Target, a bacterial DUF559 domain-containing protein: MSEPSSLERTFTFYWRALADGLPEPERECRFASPRRWRFDFAWPAQRVAVECDGGTYSGGRHTRGDGYRRDAEKLNAASALGWRVFRVTADMLRDDPHGVVDMVRAAVERREGDGRF

Starting binder, a nanobody: QVQLVESGGGLVQAGGSLRLSCAASRSIFSIQVMGWYRQAPGKQRELVADIARDGETLYADSVKGRFTIARDNAKNTAYLQMNSLKPEDTAVYYCNAGILGRRILQLWGQGTQVTVSS

Predicted starting complex, target first:
């Protein structure tokens, strides 16, 4: 049985509590086949994603050097495909979880109301 | 307007217990989350515990197993039972409520000092 990280559980709690009436995100969403890149949370219809940046799971030196370049490549690919990606850290959720959810919620709502000009 | 009325707190020896209460001054159905943050001198404010309207809870790792948050939706009141208190729990505890409207609005209490002596 796989457990989400503490940060992912925290975001899920506030999303469910504060973004009532909006769709639940898809977890571990692939967005750029055949690449194995995944978003932690995604709303594909709205092209919104959240990446929880709570720490390095791999922790190695290879992740440091390669990780920076691969992070940039991933984010550039997401941007080129029209995604709005929000990076969420443990500090952000500790300090202002309501504001984090409000920011993401606004992005999800804007896309959902396509007639709002 | 809705205000948060806090009670509880004070001075206690290590190993002791305290119970904080936080009540909204008016009954409103839009309070989605109630809970506490704490801030010790020279430190950043941190979440202690939150509870959603449906009873789901979230705790800081530092208080899991020692603190219990509960909520009475009929009274728009939250309670924080703090057991096995440690000197590092010393802080000002602020009640916080999240209100769902067009934007997510927050209400803050005035803060309650909790001091745990060794």
């Amino acid at each position: 049985m796989s457990e989400p990280s503490s940060l992912e559980r925290t975001f899920t709690f506030y999303w469910r509590a504060l973004a009532d009436g909006l769709p639940e995100p898809e977890r571990e969403c692939r967005f750029a086949s055949p690449r194995r890149w995944r978003f932690d949370f995604a709303w594909p219809a709205q092209r919104v994603a959240v990446e929880c940046d709570g720490g390095t799971y791999s922790g190695g030196r290879h992740t440091r050097g390669d990780g920076y370049r691969r992070d940039a490549e991933k984010l550039n690919a997401a941007s080129a495909l029209g995604w709005r990606v929000f990076r969420v850290t443990a500090d952000m959720l500790r300090d202002d979880p309501h504001g984090v959810v409000d920011m993401v919620r606004a992005a999800v709502e804007r896309r959902e109301g396509d007639g709002r000009f | 307007q809705v205000q948060l009325v806090e009670s509880g707190g004070g001075l206690v020896q290590a190993g002791g217990s305290l119970r904080l209460s936080c009540a909204a001054s008016r009954s409103i159905f839009s309070i989605q989350v109630m809970g506490w943050y704490r801030q010790a001198p020279g430190k950043q404010r941190e979440l202690v515990a939150d509870i959603a309207r449906d009873g789901e809870t979230l705790y800081a790792d530092s208080v899991k197993g020692r603190f219990t948050i509960a909520r009475d939706n009929a009274k728009n009141t939250a309670y924080l039972q703090m057991n096995s208190l440690k000197p590092e729990d010393t802080a000002v505890y602020y009640c916080n409520a999240g209100i769902l409207g067009r934007r997510i609005l927050q209400l803050w209490g005035q803060g309650t000092q909790v001091t745990v002596s060794s």

The site is largely helical. Target Phe13, Tyr14 and Leu18 form a hydrophobic patch facing the binder's CDR1 and CDR2 loops, while CDR3 meets target Leu18, Asp96, His98, Val101, Asp102 and Arg105. Numbering runs sequentially along each chain rather than by an antibody scheme.

All structures and binding changes here are computed, not measured. Each candidate is compared with the working design, the best so far, and its substitutions are kept only where stated.

## Candidate 1

Binder Glu56, in CDR2, lies against target Phe13. Would Glu56 to Arg compromise the binder's hold?

Prediction: Unlikely; the hold should tighten greatly, and this becomes the working design. Arg56 contacts both target Phe13 and Arg16, and binder Leu100 gains contact with target Arg105. Since Arg16 is also positive, arginine's reach and flat, stackable end are likelier explanations than charge attraction.

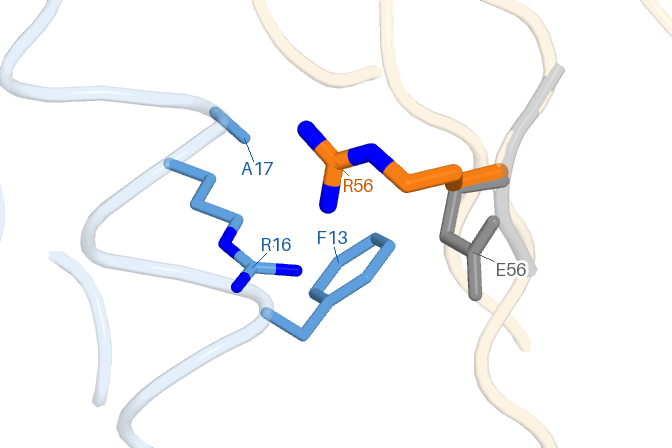
Binder Glu56 to Arg, old side chain gray and new orange, with target Phe13, Arg16 and Ala17 in blue. Throughout, dashed lines are the polar contacts of just the one model drawn; the discussion ignores those that don't recur across predictions.

## Candidate 2

Binder Leu58, in CDR2, rests on target Phe13 and Tyr14. Leu58 to Met would impair recognition of the target: true?

Prediction: True, and severely. No reliable bound arrangement emerges. Methionine is also hydrophobic, so leucine's branched, less flexible shape may be what suits these rings.

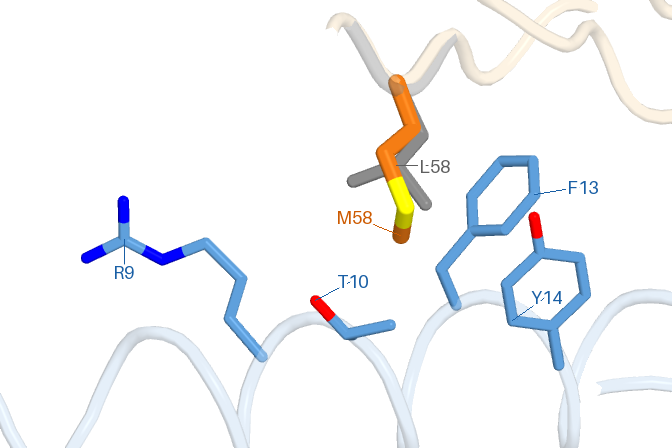
Binder Leu58 to Met, with target Thr10, Phe13 and Tyr14.

## Candidate 3

In CDR3, binder Gly98 grazes target Leu18 and His98, and binder Leu100 contacts target Arg105. True or false: Gly98 to Leu with Leu100 to Phe would favor binding.

Prediction: False; binding is strongly disfavored. The binder cannot be placed with confidence. Added bulk may crowd the loop, but neither substitution can be singled out.

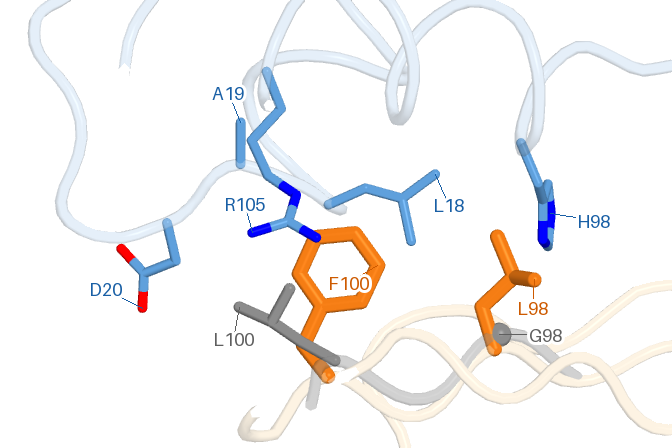
Binder Gly98 to Leu and Leu100 to Phe, with target Leu18, His98 and Arg105.

## Candidate 4

Binder Arg103, in CDR3, forms a salt bridge with target Asp102. What does Arg103 to Lys do to binding?

Prediction: It weakens binding sharply. The binder docks differently, with Lys103 only brushing target His98. Charge is preserved, so the bridge probably depends on arginine's length and forked hydrogen-bonding tip.

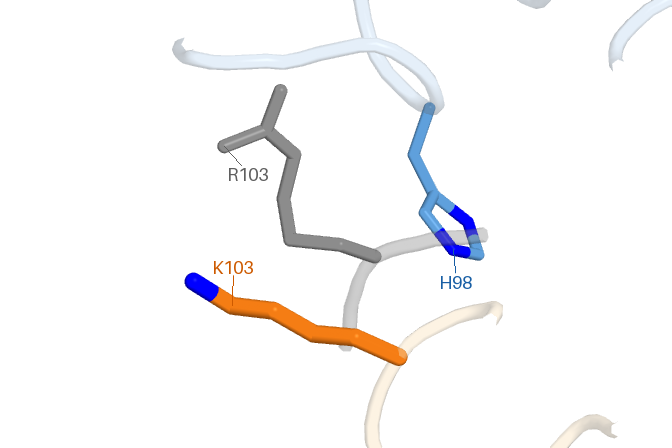
Binder Arg103 to Lys, with target His98.

## Candidate 5

Binder Leu58 covers target Phe13 and Tyr14. Binder Ile104, in CDR3, nestles among target Leu18, His98, Val101, Asp102 and Arg105, its backbone hydrogen-bonded to Asp102. Does Leu58 to Lys with Ile104 to Val give a stronger binder, a weaker one, or no change?

Prediction: A much weaker binder. Its position on the target is unresolved. Lysine brings charge to an aromatic patch and valine fills less space; either could contribute.

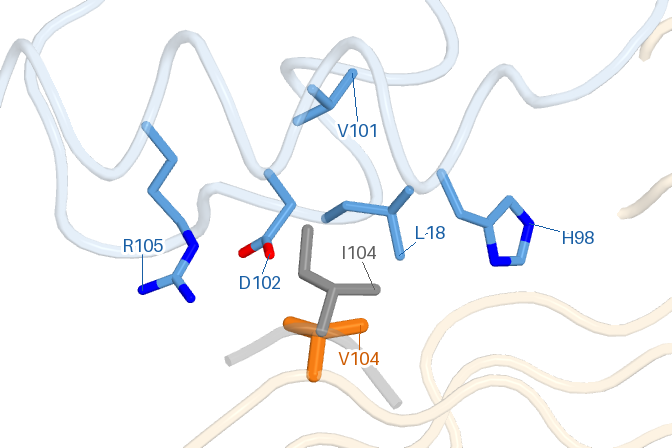
Binder Ile104 to Val, with target Leu18, His98, Val101, Asp102 and Arg105.

## Candidate 6

Binder Gly98 makes only glancing contact with target Leu18 and His98. Is Gly98 to His harmful or helpful to the complex?

Prediction: Harmful. The new histidine packs against both, but binder Leu100 leaves target Arg105, and two backbone hydrogen bonds disappear: binder Arg102 to target Arg105, and binder Ile104 to target Asp102. Accommodating the ring seems to displace the loop.

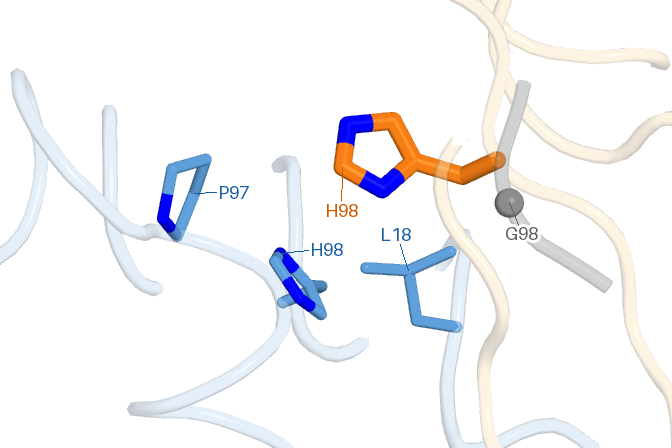
Binder Gly98 to His, with target Leu18, Pro97 and His98.

## Candidate 7

Binder Thr57, in CDR2, skims target Phe13, while binder Leu100 leans on target Arg105. Would Thr57 to Gly with Leu100 to Phe loosen the hold?

Prediction: Yes, probably by a lot. No dependable complex is modelled. Glycine may slacken CDR2, and Phe100 also appeared in Candidate 3, but neither is tested alone.

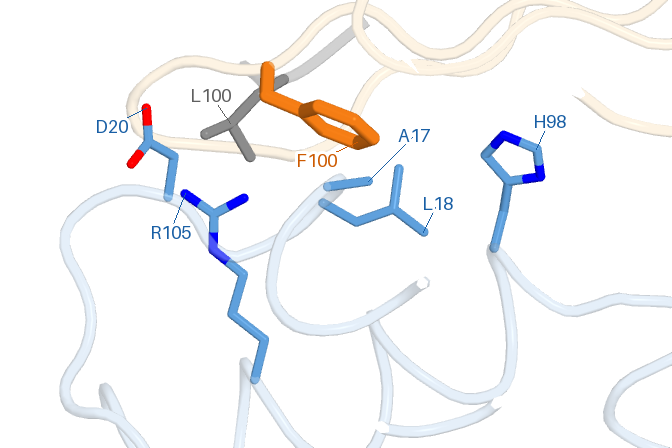
Binder Leu100 to Phe, with target Leu18, Asp20 and Arg105.

## Candidate 8

Binder Arg103 pairs with the carboxylate of target Asp102. Arg103 to Glu would impair recognition: true?

Prediction: True; recognition suffers badly. The docking becomes uncertain. Glutamate cannot make the salt bridge and would presumably repel target Asp102.

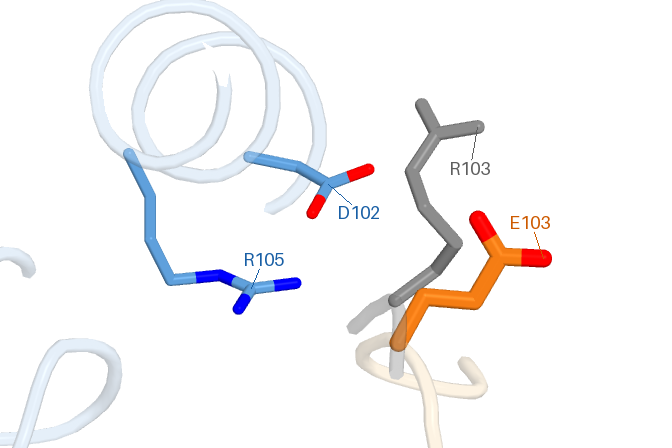
Binder Arg103 to Glu, with target Asp102 and Arg105.

## Candidate 9

Binder Arg56 spans target Phe13 and Arg16. True or false: Arg56 to Ser would favor binding.

Prediction: False; it disfavors binding heavily. The binder shifts, Ser56 merely grazes target Ala45 and Gly113, and binder Leu100 loses target Arg105. Serine is probably too short to replace arginine's packing.

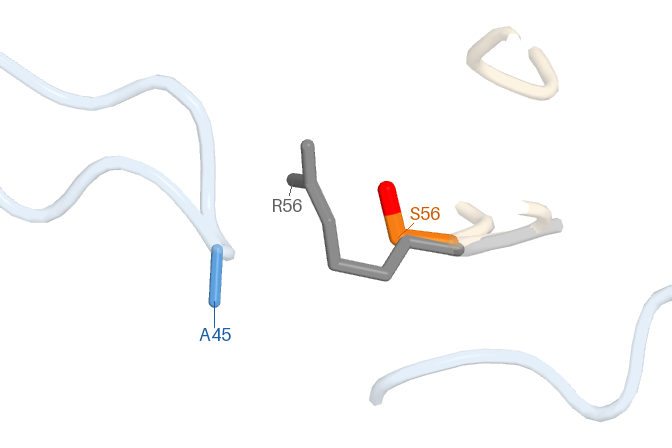
Binder Arg56 to Ser, with target Ala45.

## Candidate 10

Binder Thr57 brushes target Phe13, and binder Ile104 fills the space by target Leu18 and Val101 while bonding to Asp102. What does Thr57 to Leu with Ile104 to Pro do to binding?

Prediction: It weakens binding greatly. The binder moves, Leu57 still only brushes target Phe13, and Pro104 has no lasting contact. Binder Arg102 loses its backbone bond to target Arg105. Proline, with less reach and no backbone NH, is the likelier cause, though it is not isolated.

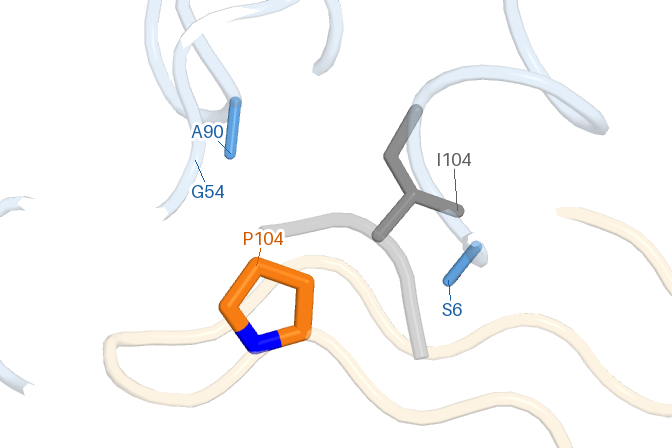
Binder Ile104 to Pro, with target Ser6, Gly54 and Ala90.

## Candidate 11

In CDR1, binder Gln32 lightly touches target Ala17 and Leu18, and binder Val33 sits against Leu18. Does Gln32 to Lys with Val33 to Leu give a stronger binder, a weaker one, or no change?

Prediction: A stronger binder, which becomes the working design. Lys32 lies along target Leu18 and forms a salt bridge with Asp20, while Leu33 reaches target Phe13, Tyr14 and Leu18. Binder Leu100 loses target Arg105. Charge pairing and fuller hydrophobic coverage are both plausible gains, and their shares cannot be separated.

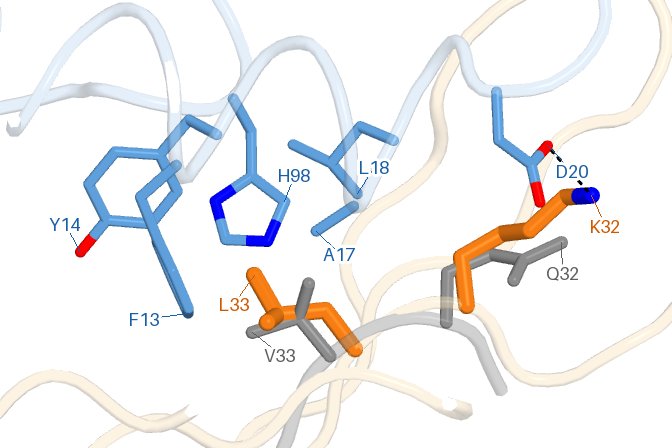
Binder Gln32 to Lys and Val33 to Leu, with target Phe13, Tyr14, Leu18 and Asp20.

## Candidate 12

Binder Gln106, in CDR3, both packs against and hydrogen-bonds to target His98. Is Gln106 to His harmful or helpful?

Prediction: Harmful. His106 keeps the packing without the hydrogen bond, and binder Lys32 slips off target Leu18. A rigid ring probably cannot aim its polar atoms as glutamine does.

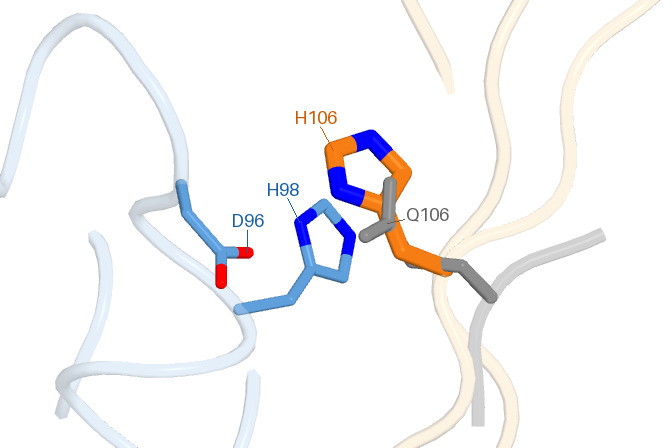
Binder Gln106 to His, with target Asp96 and His98.

## Candidate 13

In CDR2, binder Ala52 meets target Ala17, and binder Arg56 covers target Phe13 and Arg16. Would Ala52 to Trp with Arg56 to Trp compromise the hold?

Prediction: Yes, likely severely. No convincing placement is found. Two large rings may overfill this stretch of helix, although either alone might be responsible.

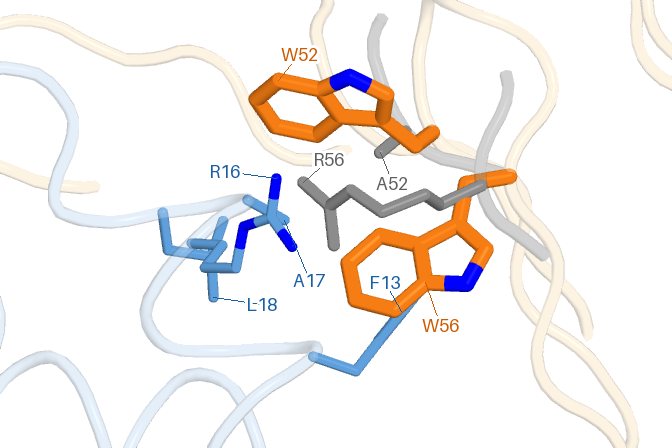
Binder Ala52 to Trp and Arg56 to Trp, with target Phe13, Arg16 and Ala17.

## Candidate 14

Binder Gly98 skirts target Leu18 and His98, which binder Ile104 contacts along with target Val101, Asp102 and Arg105. Gly98 to Leu with Ile104 to Gly would impair recognition: true?

Prediction: True, by a wide margin. Leu98 packs against target Leu18 and His98, and binder Leu33 gains target His98. However, Gly104 holds no stable contact and binder Ala52 leaves target Ala17. The new packing apparently cannot replace isoleucine's, and Leu98 may carry its own cost.

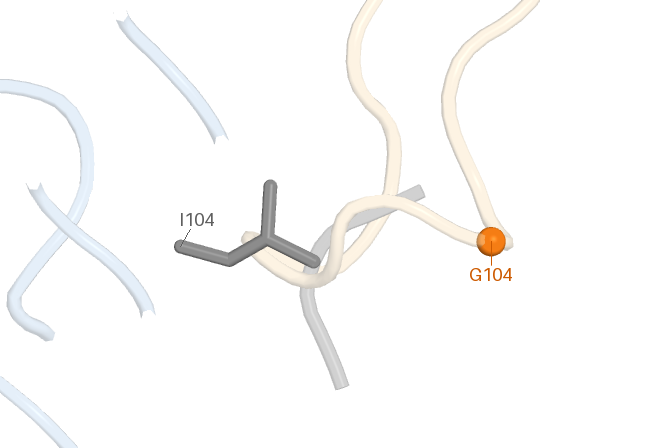
Binder Ile104 to Gly, with no target residue near enough to draw.

## Candidate 15

Binder Leu58 lies on target Phe13 and Tyr14, while binder Asn96, at the base of CDR3, grazes target His98. True or false: Leu58 to Thr with Asn96 to Gln would favor binding.

Prediction: False; binding is far less favorable. The bound arrangement is uncertain. Given Candidate 2, losing leucine could suffice, but Gln96 may contribute.

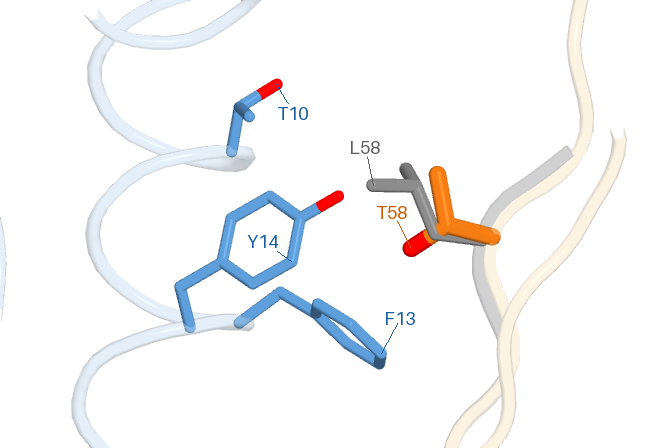
Binder Leu58 to Thr, with target Thr10, Phe13 and Tyr14.

## Candidate 16

Binder Gly98 sits at the edge of contact with target Leu18 and His98. What does Gly98 to Pro do to binding?

Prediction: It weakens binding. Pro98 packs against both, and binder Gly101 gains a backbone bond to target Arg105. Yet binder Lys32, Ala52 and Ile104 lose target Leu18, Ala17 and Val101, respectively. As with histidine, filling this space seems to unsettle contacts elsewhere.

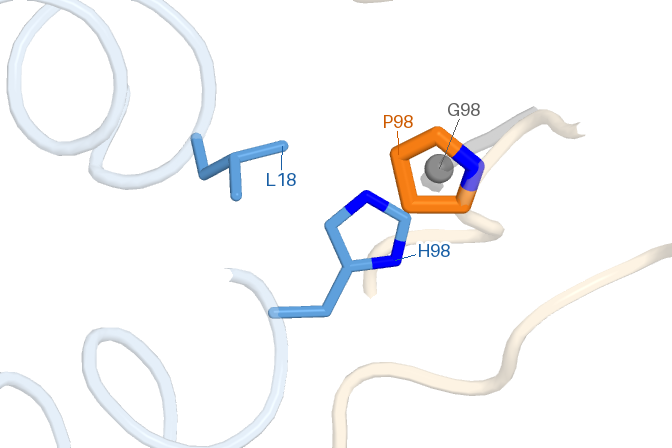
Binder Gly98 to Pro, with target Leu18 and His98.

## Candidate 17

Binder Ile104 contacts target Leu18, His98, Val101, Asp102 and Arg105, with a backbone bond to Asp102. Does Ile104 to Thr give a stronger binder, a weaker one, or no change?

Prediction: A weaker binder. Thr104 retains the backbone bond but loses the packing. This single substitution suggests that isoleucine's larger, nonpolar side chain matters in itself.

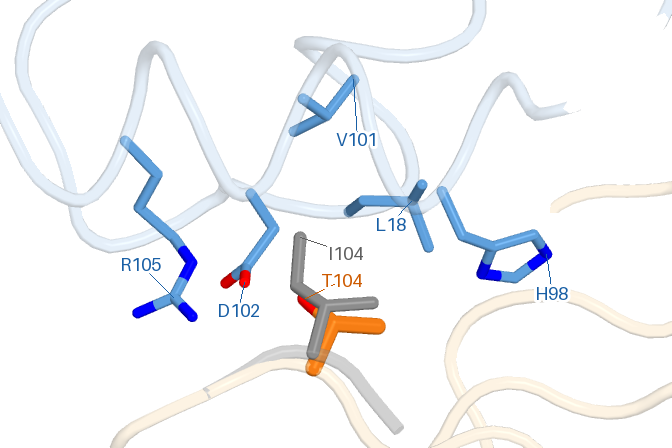
Binder Ile104 to Thr, with target Leu18, His98, Val101, Asp102 and Arg105.

## Candidate 18

Binder Arg56 rests on target Phe13 and Arg16, and binder Gly98 just reaches target Leu18 and His98. Is Arg56 to Gly with Gly98 to Asn harmful or helpful?

Prediction: Harmful. Gly56 only skims target Phe13. Asn98 packs against target Leu18 and His98 and hydrogen-bonds to the latter, but binder Lys32 loses target Leu18, and binder Ile104 loses target His98 and Arg105. Both changes resemble earlier losses, so both may contribute.

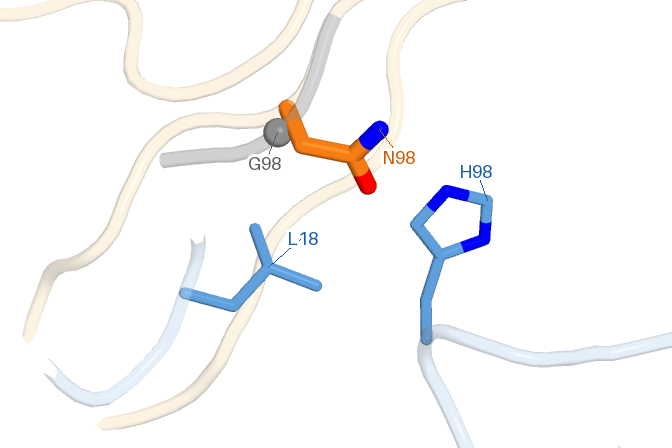
Binder Gly98 to Asn, with target Leu18 and His98.

## Candidate 19

Binder Arg102, in CDR3, now has only marginal contact with target Arg105. Would Arg102 to Ile compromise the hold?

Prediction: Unlikely; the hold probably stays about the same, and the working design stands. Ile102 is equally peripheral, suggesting that this side chain contributes little.

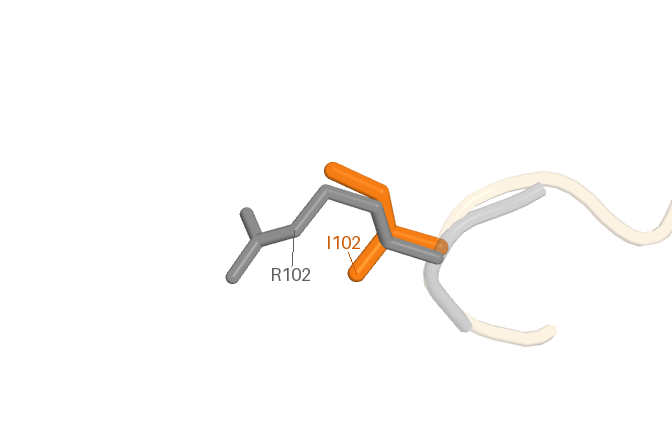
Binder Arg102 to Ile, with no target residue near enough to draw.

## The resulting design

Candidate 11 is the best overall, carrying Gln32 to Lys, Val33 to Leu and Glu56 to Arg. It is predicted to bind far better than the starting nanobody, with a confidently modelled interface.

Final sequence: QVQLVESGGGLVQAGGSLRLSCAASRSIFSIKLMGWYRQAPGKQRELVADIARDGRTLYADSVKGRFTIARDNAKNTAYLQMNSLKPEDTAVYYCNAGILGRRILQLWGQGTQVTVSS

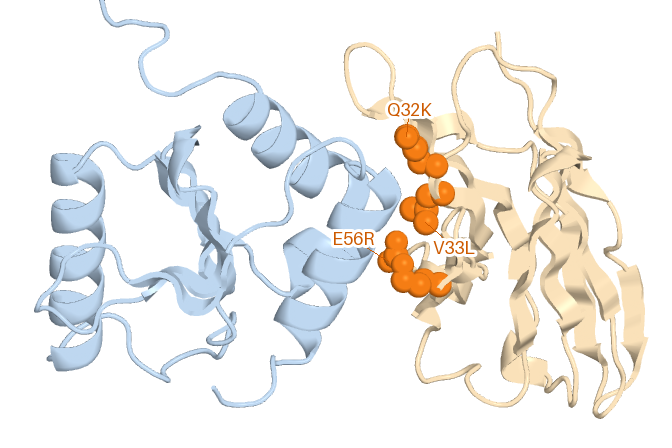
The final complex, target pale blue and binder pale orange, with side chains that differ from the start as orange spheres.

The predictions favor close coverage of target Phe13, Tyr14 and Leu18. Binder Leu33 and Leu58 supply branched hydrophobic side chains, and binder Asp50 hydrogen-bonds to target Tyr14. Around this patch, they favor long Arg56 over target Phe13 and Arg16, small Ala52 against target Ala17, and positive Lys32 beside target Asp20, although Lys32 and Leu33 are tested only together.

In CDR3, they favor hydrophobic Ile104 between target Leu18 and Val101, its backbone bonded to target Asp102, and hydrogen-bonding Gln106 at target His98. Binder position 103 prefers arginine to lysine or glutamate, though its salt bridge is not among the final design's main contacts. Binder position 102 tolerates isoleucine.

The predictions argue against shortening binder residues 56 or 104, replacing Leu58 even with methionine, and adding a side chain at Gly98, where new local contacts repeatedly come with losses elsewhere.